# Mutating a nanobody against ribonuclease VapC

The target is ribonuclease VapC from a Trueperaceae bacterium: MNAVVDTNVLIDYLQGRDEAARELERYRVVEVSAVSAAELWAGATTEKRENVVESLLATCVVVPVDDVVAREAGWLRRTRRVRLPDAIVWATARVRGYLLVTRDEGFPADAPEVRHPYRLEP

The starting nanobody, numbered sequentially along its chain rather than by an antibody scheme: QVQLVESGGGLVQPRGSLRLSCAASGFTFSTYSMSWYRQAPGKEREMVSTINAYNGNTNYSDSVKGRFTISRDNAKNTVYLHMNSLKPEDTAVYYCNAGLLHVQPWGQGTQVTVSS

Backbone model:
């Protein structure tokens, strides 16, 4: 199976969290919204970190924000009151027909495609 | 093709020291986290230590903390495990591993035997 994986789980993986590594191994293909990819690049403030992010994304499918995704994101933002970056990531998963894998609890409770795979210790 | 070749094992007396090496090829070594695992006869393979490529952090299992040190040399595509204060319970085949998704190549390992 495939999934769209949100930025926070990808960051957990980069930082060596076992929970994230186990979650990513569940999926044949990890898909990543272009918004999430941009967030990873923004956080890669050294050449060493840039190279690590590049290697991770090379193993993923980065999904662009095309007209189909943009229309769905606009509808989700309007009707479900999520912030635009979250709306785009969520729309990407809906358009692709995949789960959205995220630690973010801010998605509506009645979104069955949203998976919360683990919680980090406080 | 990804290859990992462990070396440096041997027979050592209790409280002795060894340095294990793992030479890596077939992938961009410097961008992947590296780990050491070990497997004693009749037991499951267990994690010993990791070194994270992204943040440089090292982690150790409780059984080896304070006695073992992991390090890497990206210029030589090599990860090391320096083992001090060895105990008979450290006897195992030691394997290195790269944190590649869906690719888990295991080499032959290197035998460490601590006499009792």
């Amino acid at each position: 199976m495939n999934a769209v994986v949100d930025t926070n789980v990808l960051i957990d993986y980069l930082q060596g969290r076992d929970e994230a590594a186990r979650e990513l191994e569940r999926y044949r293909v990890v898909e990543v919204s272009a918004v999430s990819a941009a967030e990873l690049w923004a956080g890669a403030t050294t050449e060493k970190r840039e190279n690590v992010v590049e290697s991770l994304l090379a193993t993923c499918v980065v999904v662009p924000v095309d007209d189909v995704v943009a229309r769905e994101a606009g509808w989700l933002r309007r009707t479900r009151r999520v912030r635009l970056p979250d709306a785009i990531v969520w729309a990407t998963a809906r358009v692709r027909g995949y789960l959205l894998v995220t630690r973010d609890e801010g998605f509506p409770a009645d979104a069955p495609e949203v998976r919360h795979p683990y919680r980090l210790e406080p | 093709q990804v290859q990992l070749v462990e070396s440096g094992g041997g027979l050592v007396q209790p409280r002795g020291s060894l340095r294990l090496s793992c030479a890596a090829s077939g992938f961009t070594f410097s961008t992947y986290s590296m780990s050491w695992y070990r497997q004693a006869p009749g037991k499951e393979r267990e994690m010993v230590s990791t070194i994270n490529a992204y943040n440089g952090n090292t982690n150790y299992s409780d059984s080896v903390k304070g006695r073992f040190t992991i390090s890497r040399d990206n210029a030589k595509n090599t990860v090391y495990l320096h083992m001090n204060s060895l105990k008979p319970e450290d006897t195992a085949v030691y394997y290195c591993n790269a944190g590649l998704l869906h690719v888990q190549p295991w080499g032959q390992g290197t035998q460490v035997t601590v006499s009792s």

All structures and binding effects described here are computed, and none is measured.

## 1. Y54R

Y54R, in CDR2, has a large predicted consequence for complex formation: a loss against the reference, the best design so far, which here is the starting nanobody. The original Y54 rests against target L14, R49 and V52, and its backbone hydrogen-bonds to R49. With arginine, the binder cannot be placed reliably on the target. A likely reason is that a flexible, positive side chain replaces a broad aromatic ring beside the target's own positive R49.

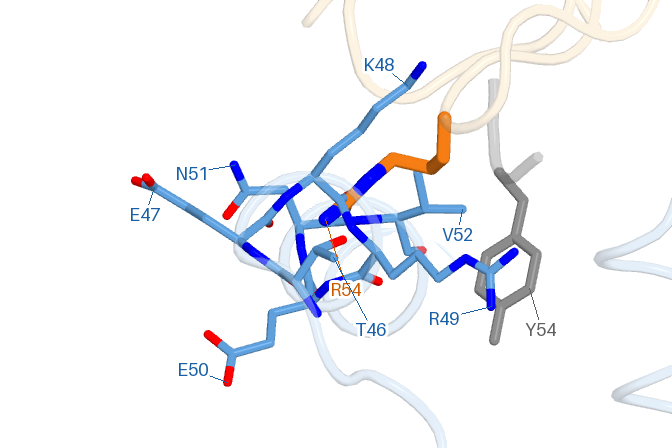
Y54R laid onto the reference pose near target K48, R49 and V52, with the old side chain gray, the new one orange and target residues blue. Here and below, any dashes link polar atoms that lie close in one sampled model; the description keeps to bonds found in a majority of the models.

## 2. G99L

Introduced into CDR3, G99L is a neutral change for predicted binding. The glycine's backbone hydrogen bond to target Y13 gives way to leucine contacts with Y13 and E25. Binder N52 and N55 make new contacts around target Y13, Q15 and G16, but binder L101 loses its hold on Y13 and L24, and Y54 loses its backbone bond to R49. The gains and losses appear to cancel, and the reference stays.

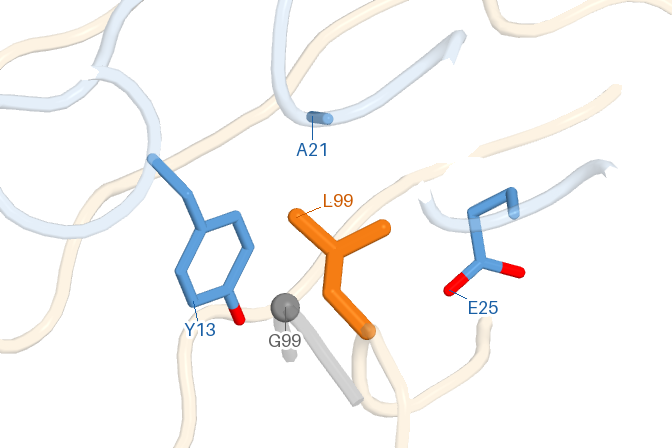
G99L with target Y13, A21 and E25.

## 3. N55T

As far as predicted binding goes, N55T in CDR2 is strongly detrimental. Binder N55 only grazes target Q15 and R49, yet the threonine variant yields no trustworthy complex. Such light contacts do not explain so large an effect. Threonine branches close to the backbone and might alter the shape of the loop.

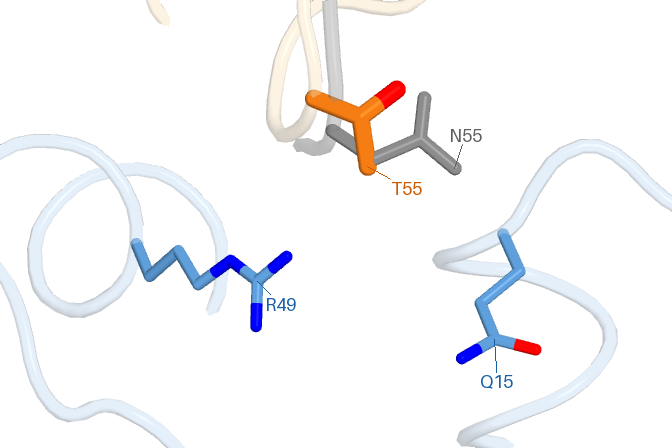
N55T laid onto the reference pose, with target Q15 and R49.

## 4. T31S

The predicted consequence of T31S, in CDR1, is a large loss in complex formation. Binder T31 sits against N51 and V52 on a target helix and hydrogen-bonds to target S55. Serine keeps the hydroxyl but lacks the methyl group, and the variant has no dependable binding pose. This suggests that the site needs threonine's small nonpolar surface as well as its hydrogen bond.

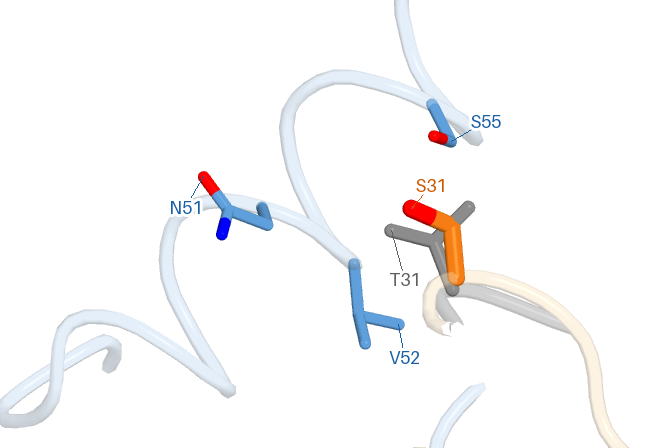
T31S laid onto the reference pose, with target N51, V52 and S55.

## 5. N55T and G99K

Introduced together, N55T in CDR2 and G99K in CDR3 are an improvement for predicted binding. T55 settles against target Q15, where the asparagine made only a glancing contact. K99 gives up the glycine's backbone bond to target Y13 and merely brushes that residue. In CDR1, contact with target S55 shifts from Y32 to T31.

Since N55T alone is strongly unfavorable, the lysine seems to change how the threonine is tolerated, although these contacts do not show how. Both mutations are carried forward in the new reference.

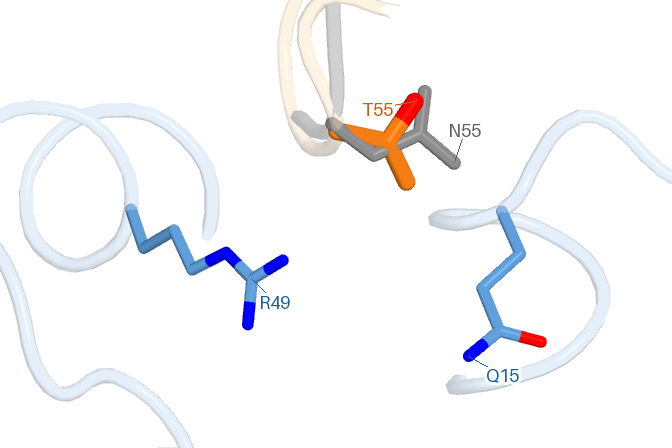
N55T in the double variant, with target Q15 and R49.

## 6. K99L

For predicted binding, K99L is highly detrimental. Although K99 has only a slight contact with target Y13, replacing it leaves the binder without a convincing position on the target. Leucine was tolerated here in variant 2, alongside N55, so it is not simply too bulky. With T55 present, neither glycine nor leucine matches lysine, perhaps because its positive charge complements the nearby target E25.

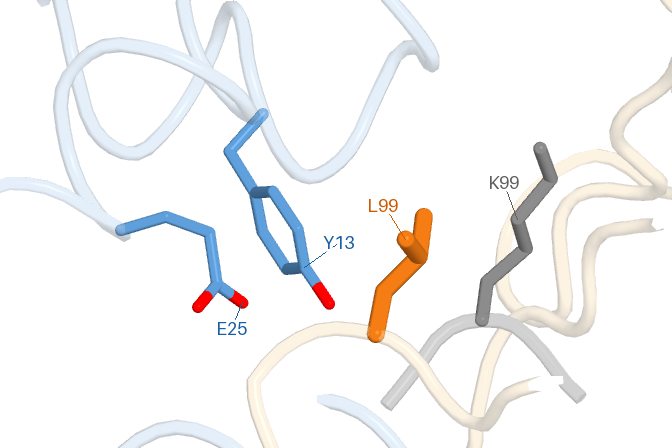
K99L with target Y13 and E25.

## 7. S33N

S33N, in CDR1, brings a large predicted gain in complex formation. Neither the serine nor the asparagine keeps a lasting contact with the target, and the changes appear in CDR3 instead. Binder K99 forms a salt bridge with target E25, and L100 comes to lie against target S55 and L56. In exchange, L101 loses contact with E25 and H102 loses its hydrogen bonds to it.

The asparagine probably acts indirectly, favoring a CDR3 arrangement that pairs opposite charges and covers more nonpolar surface. This variant becomes the reference.

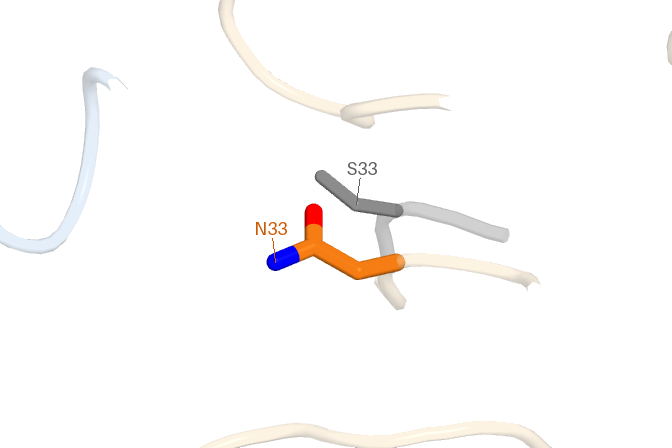
S33N, with no target residue close enough to be drawn.

## 8. G56D

Placed in CDR2, G56D is an improvement for modelled binding. The glycine hardly reaches target K48, whereas the aspartate forms a salt bridge with it. No other contact changes, so the gain plausibly comes from giving this positive target residue a negative partner. D56 joins the reference.

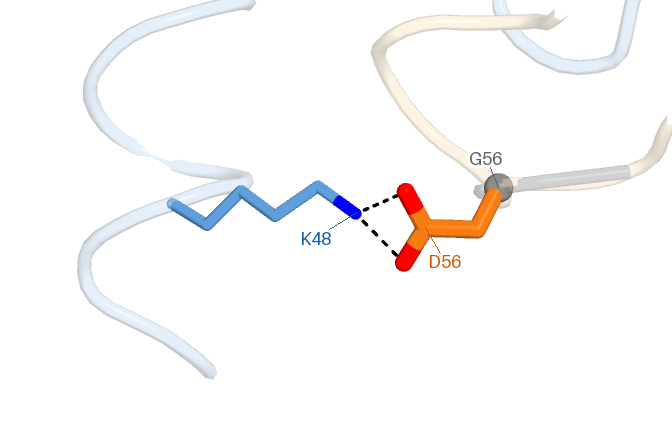
G56D with target K48.

## 9. T28I

As far as predicted binding goes, T28I in CDR1 is neutral. Threonine and isoleucine both just skim target S55. Extra hydrophobic surface helps mainly when it is buried against a partner, and this position seems too peripheral for that. The reference keeps T28.

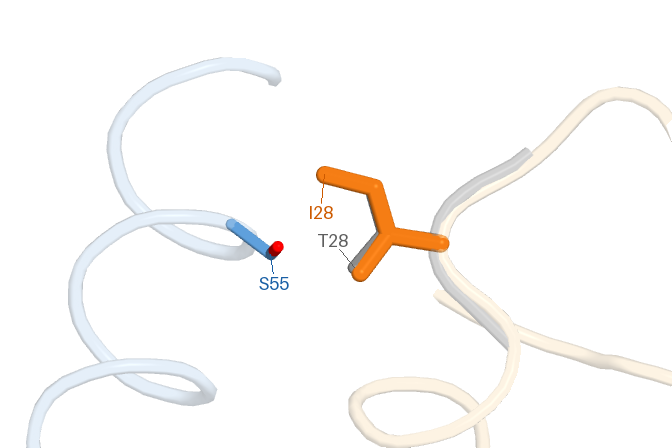
T28I with target S55.

## 10. N57D and T58K

The CDR2 pair N57D and T58K makes no appreciable difference to predicted complex formation. Neither position engages the target consistently, before or after mutation. Unlike binder D56 next door, the new charges find no partner across the interface, and the pair is not adopted.

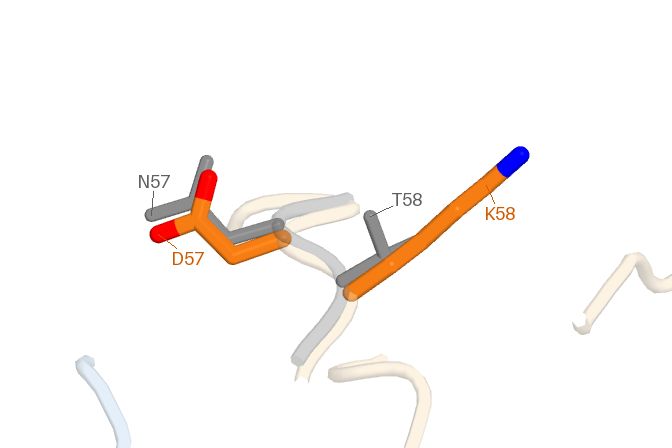
N57D and T58K, with no target residue close enough to be drawn.

## 11. T58K

Introduced alone, T58K is a neutral change for predicted binding. Like the threonine, the lysine makes no persistent contact with the target. Testing it separately suggests that the double variant was not hiding a useful mutation behind a harmful one. T58 stays.

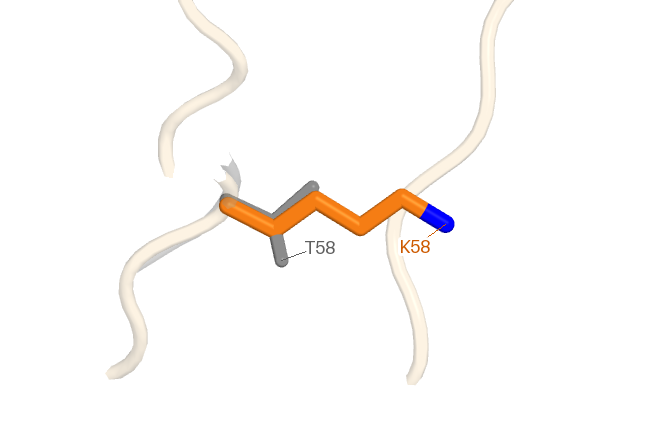
T58K, with no target residue near enough to show.

## 12. N57D

Where predicted binding is concerned, N57D alone is neutral. Both asparagine and aspartate remain out of regular contact with the target. The same acidic side chain helps at binder position 56, which suggests that the benefit there comes from a specific charge pair rather than from a more negative loop. The reference is unchanged.

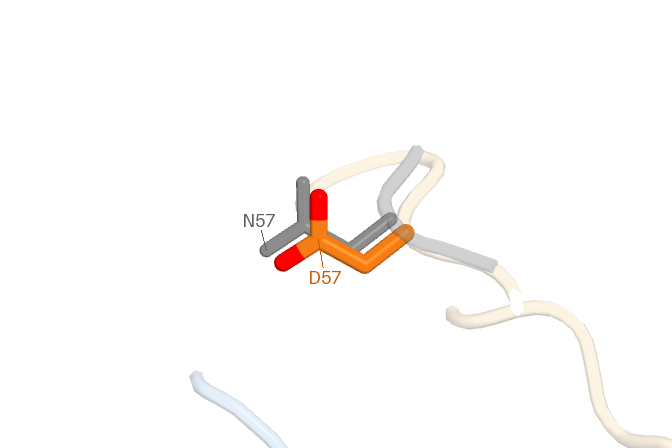
N57D, with no target residue within drawing range.

## 13. L101F

For complex formation, the predicted consequence of L101F in CDR3 is a large loss. L101 nestles among target Y13, L24 and L56, while its backbone hydrogen-bonds to Y13. Phenylalanine keeps that bond and the L24 contact, but trades the packing against Y13 and L56 for target V30 and T59. Both side chains are hydrophobic, so shape is the likely issue: the larger, flat ring seems unable to sit where the branched leucine does.

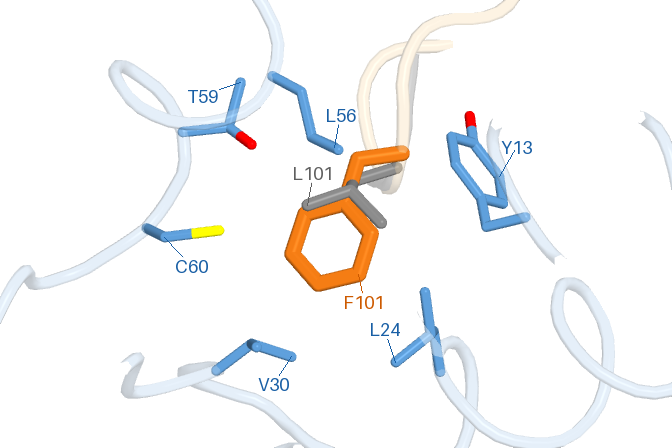
L101F with target Y13, L24, V30, L56 and T59.

## 14. Y54I

In this binder, Y54I is a major setback for predicted binding. Isoleucine still touches target L14 and V52, but loses the tyrosine's packing against R49, and its backbone bond moves from R49 to K48. Binder A53 also gains a backbone bond to K48, and L101 reaches target T59, without making up the difference. An aromatic ring can lie along an arginine side chain in a way that the shorter isoleucine cannot, which may be why hydrophobicity alone falls short.

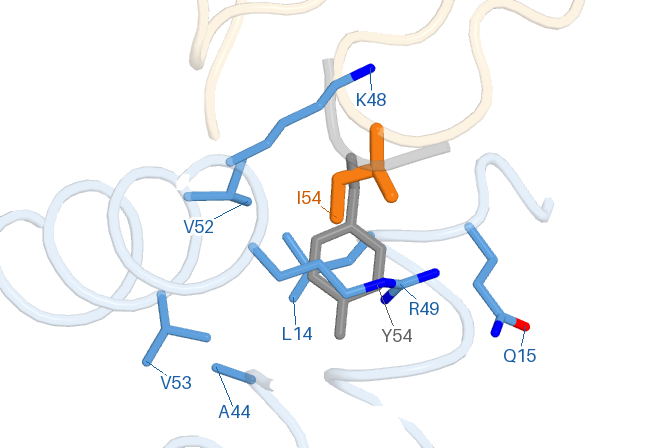
Y54I with target L14, K48, R49 and V52.

## 15. Y54R

As far as predicted binding goes, Y54R on the current reference is strongly detrimental. The tyrosine's contacts with target L14, R49 and V52 give way to a complex that cannot be modelled with confidence, as in variant 1. The mutations adopted since then do not compensate. Taken with Y54I, this points to a need for the ring's shape, with charge repulsion a possible extra penalty for arginine.

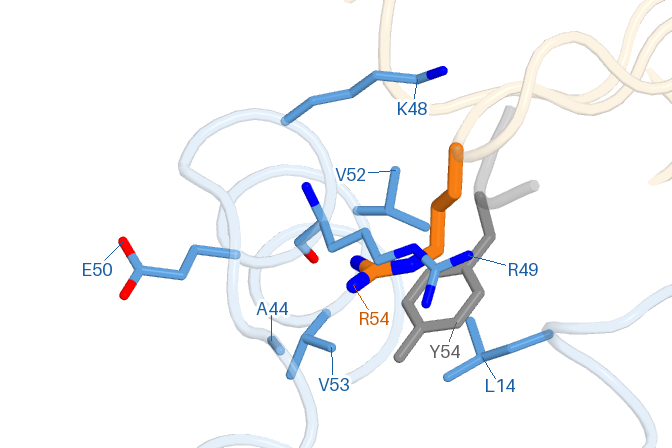
Y54R laid onto the reference pose, with target L14, K48, R49 and V52.

## 16. T55N

Restoring asparagine with T55N makes no real difference to predicted complex formation. The threonine's packing against target Q15 is replaced by a hydrogen bond to the backbone of Q15, and binder Y54 now leans on that residue too. In this background, either way of engaging Q15 seems to serve, unlike in the starting nanobody, where the choice matters greatly. The reference retains T55.

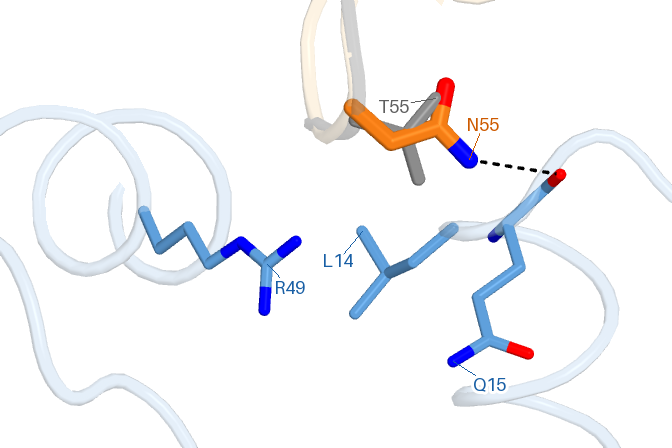
T55N with target L14, Q15 and R49.

## 17. T55S

Introduced into the reference, T55S is a setback for predicted binding. Serine has only a faint contact with target Q15 and R49, offering neither threonine's packing nor asparagine's hydrogen bond. Binder Y54 gains contact with Q15 and binder Q104 hydrogen-bonds to target E25, but the salt bridge from K99 to E25 disappears. The looser hold on Q15 and the missing charge pair could both contribute.

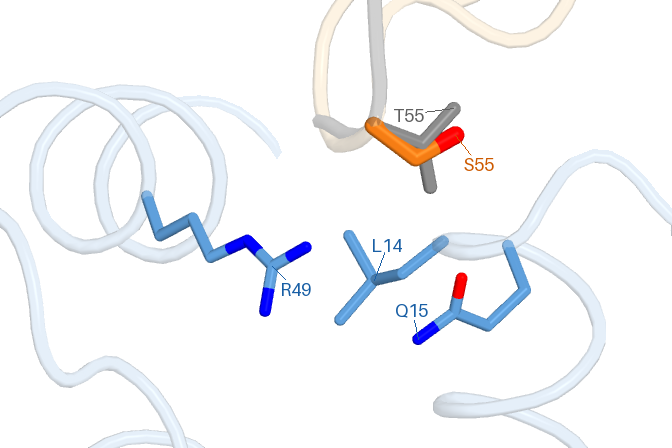
T55S with target L14, Q15 and R49.

## 18. N52P

In terms of predicted binding, N52P in CDR2 is very detrimental. Binder N52 hydrogen-bonds to the backbone of target L14. Proline cannot donate a hydrogen bond and instead rests against target Q15 and G16. Binder N33 and Y54 gain bonds to the backbones of target Y13 and G43, respectively, and A53 meets target V52. However, K99 loses its salt bridge to E25, and L100 parts from target L56. The missing donor and proline's rigid backbone probably shift the interface as a whole.

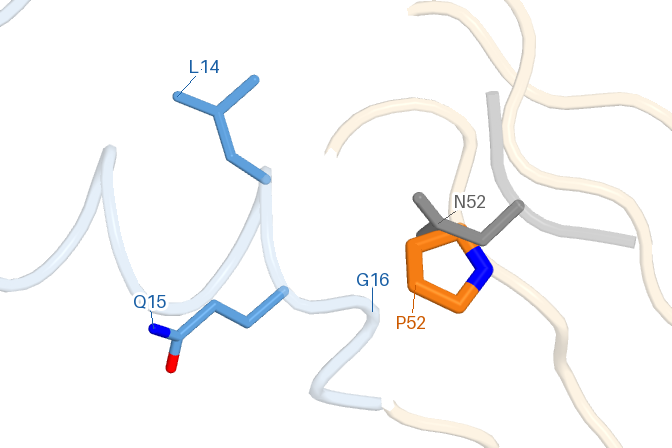
N52P with target L14, Q15 and G16.

## 19. N52I and L101D

Together, N52I in CDR2 and L101D in CDR3 cause a large predicted loss in complex formation. No credible binding arrangement emerges. Isoleucine lacks the amide with which binder N52 bonds to the backbone of target L14, while aspartate would bring a charge into the hydrophobic site formed by target Y13, L24 and L56. Either could be damaging, and this variant cannot separate their effects.

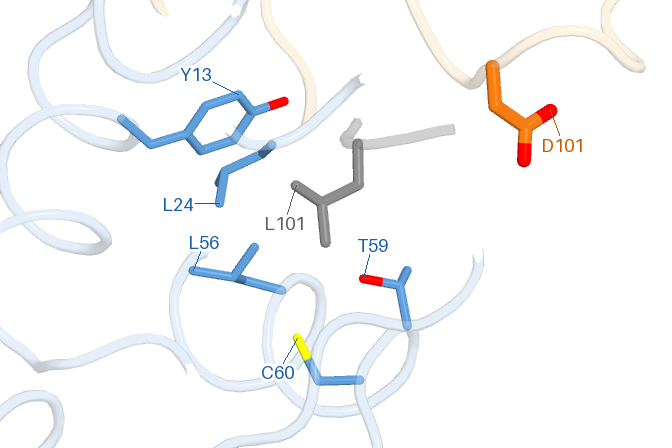
L101D from the double variant laid onto the reference pose, with target Y13, L24 and L56.

## The best design and what the target favors

The best design is variant 8, which carries S33N, N55T, G56D and G99K. Its interface is modelled with confidence, and it is predicted to bind far better than the starting nanobody.

Its sequence is: QVQLVESGGGLVQPRGSLRLSCAASGFTFSTYNMSWYRQAPGKEREMVSTINAYTDNTNYSDSVKGRFTISRDNAKNTVYLHMNSLKPEDTAVYYCNAKLLHVQPWGQGTQVTVSS

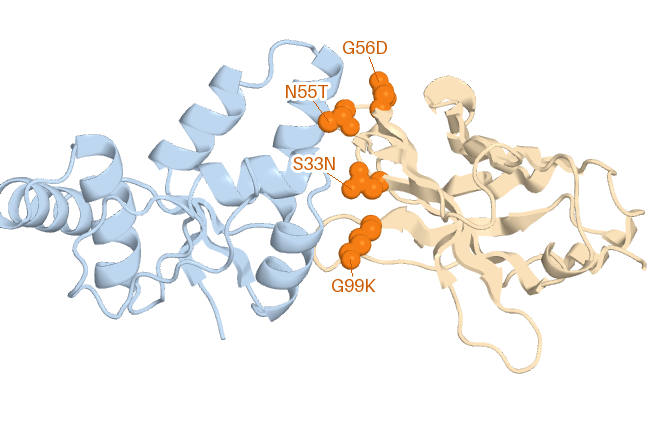
The whole final complex, with the target pale blue, the binder pale orange and side chains that differ from the start as orange spheres.

The predictions favor closely fitted side chains against the target's helices. In CDR1, that means threonine at 31, contacting target N51, V52 and S55. In CDR2, it means tyrosine at 54 against target L14, R49 and V52, and asparagine at 52 to bond with the L14 backbone. In CDR3, leucine at 101 fits among target Y13, L24 and L56, flanked by L100 on target S55, L56 and T59, and by H102, which touches E25 and bonds to the Y27 backbone. Those two flanking positions were not varied.

Charges are favored where they meet a partner: binder D56 with target K48, and binder K99 with target E25. The latter pair appears with asparagine at binder position 33, which seems to support the interface indirectly. Once these are in place, either threonine or asparagine at binder position 55 can engage target Q15.

The predictions argue against serine at binder positions 31 or 55, proline at 52, arginine or isoleucine at 54, phenylalanine at 101, and N52I combined with L101D. They also disfavor T55 without K99. The mutations tried at 28, 57 and 58, which have little or no contact with the target, offer no predicted benefit.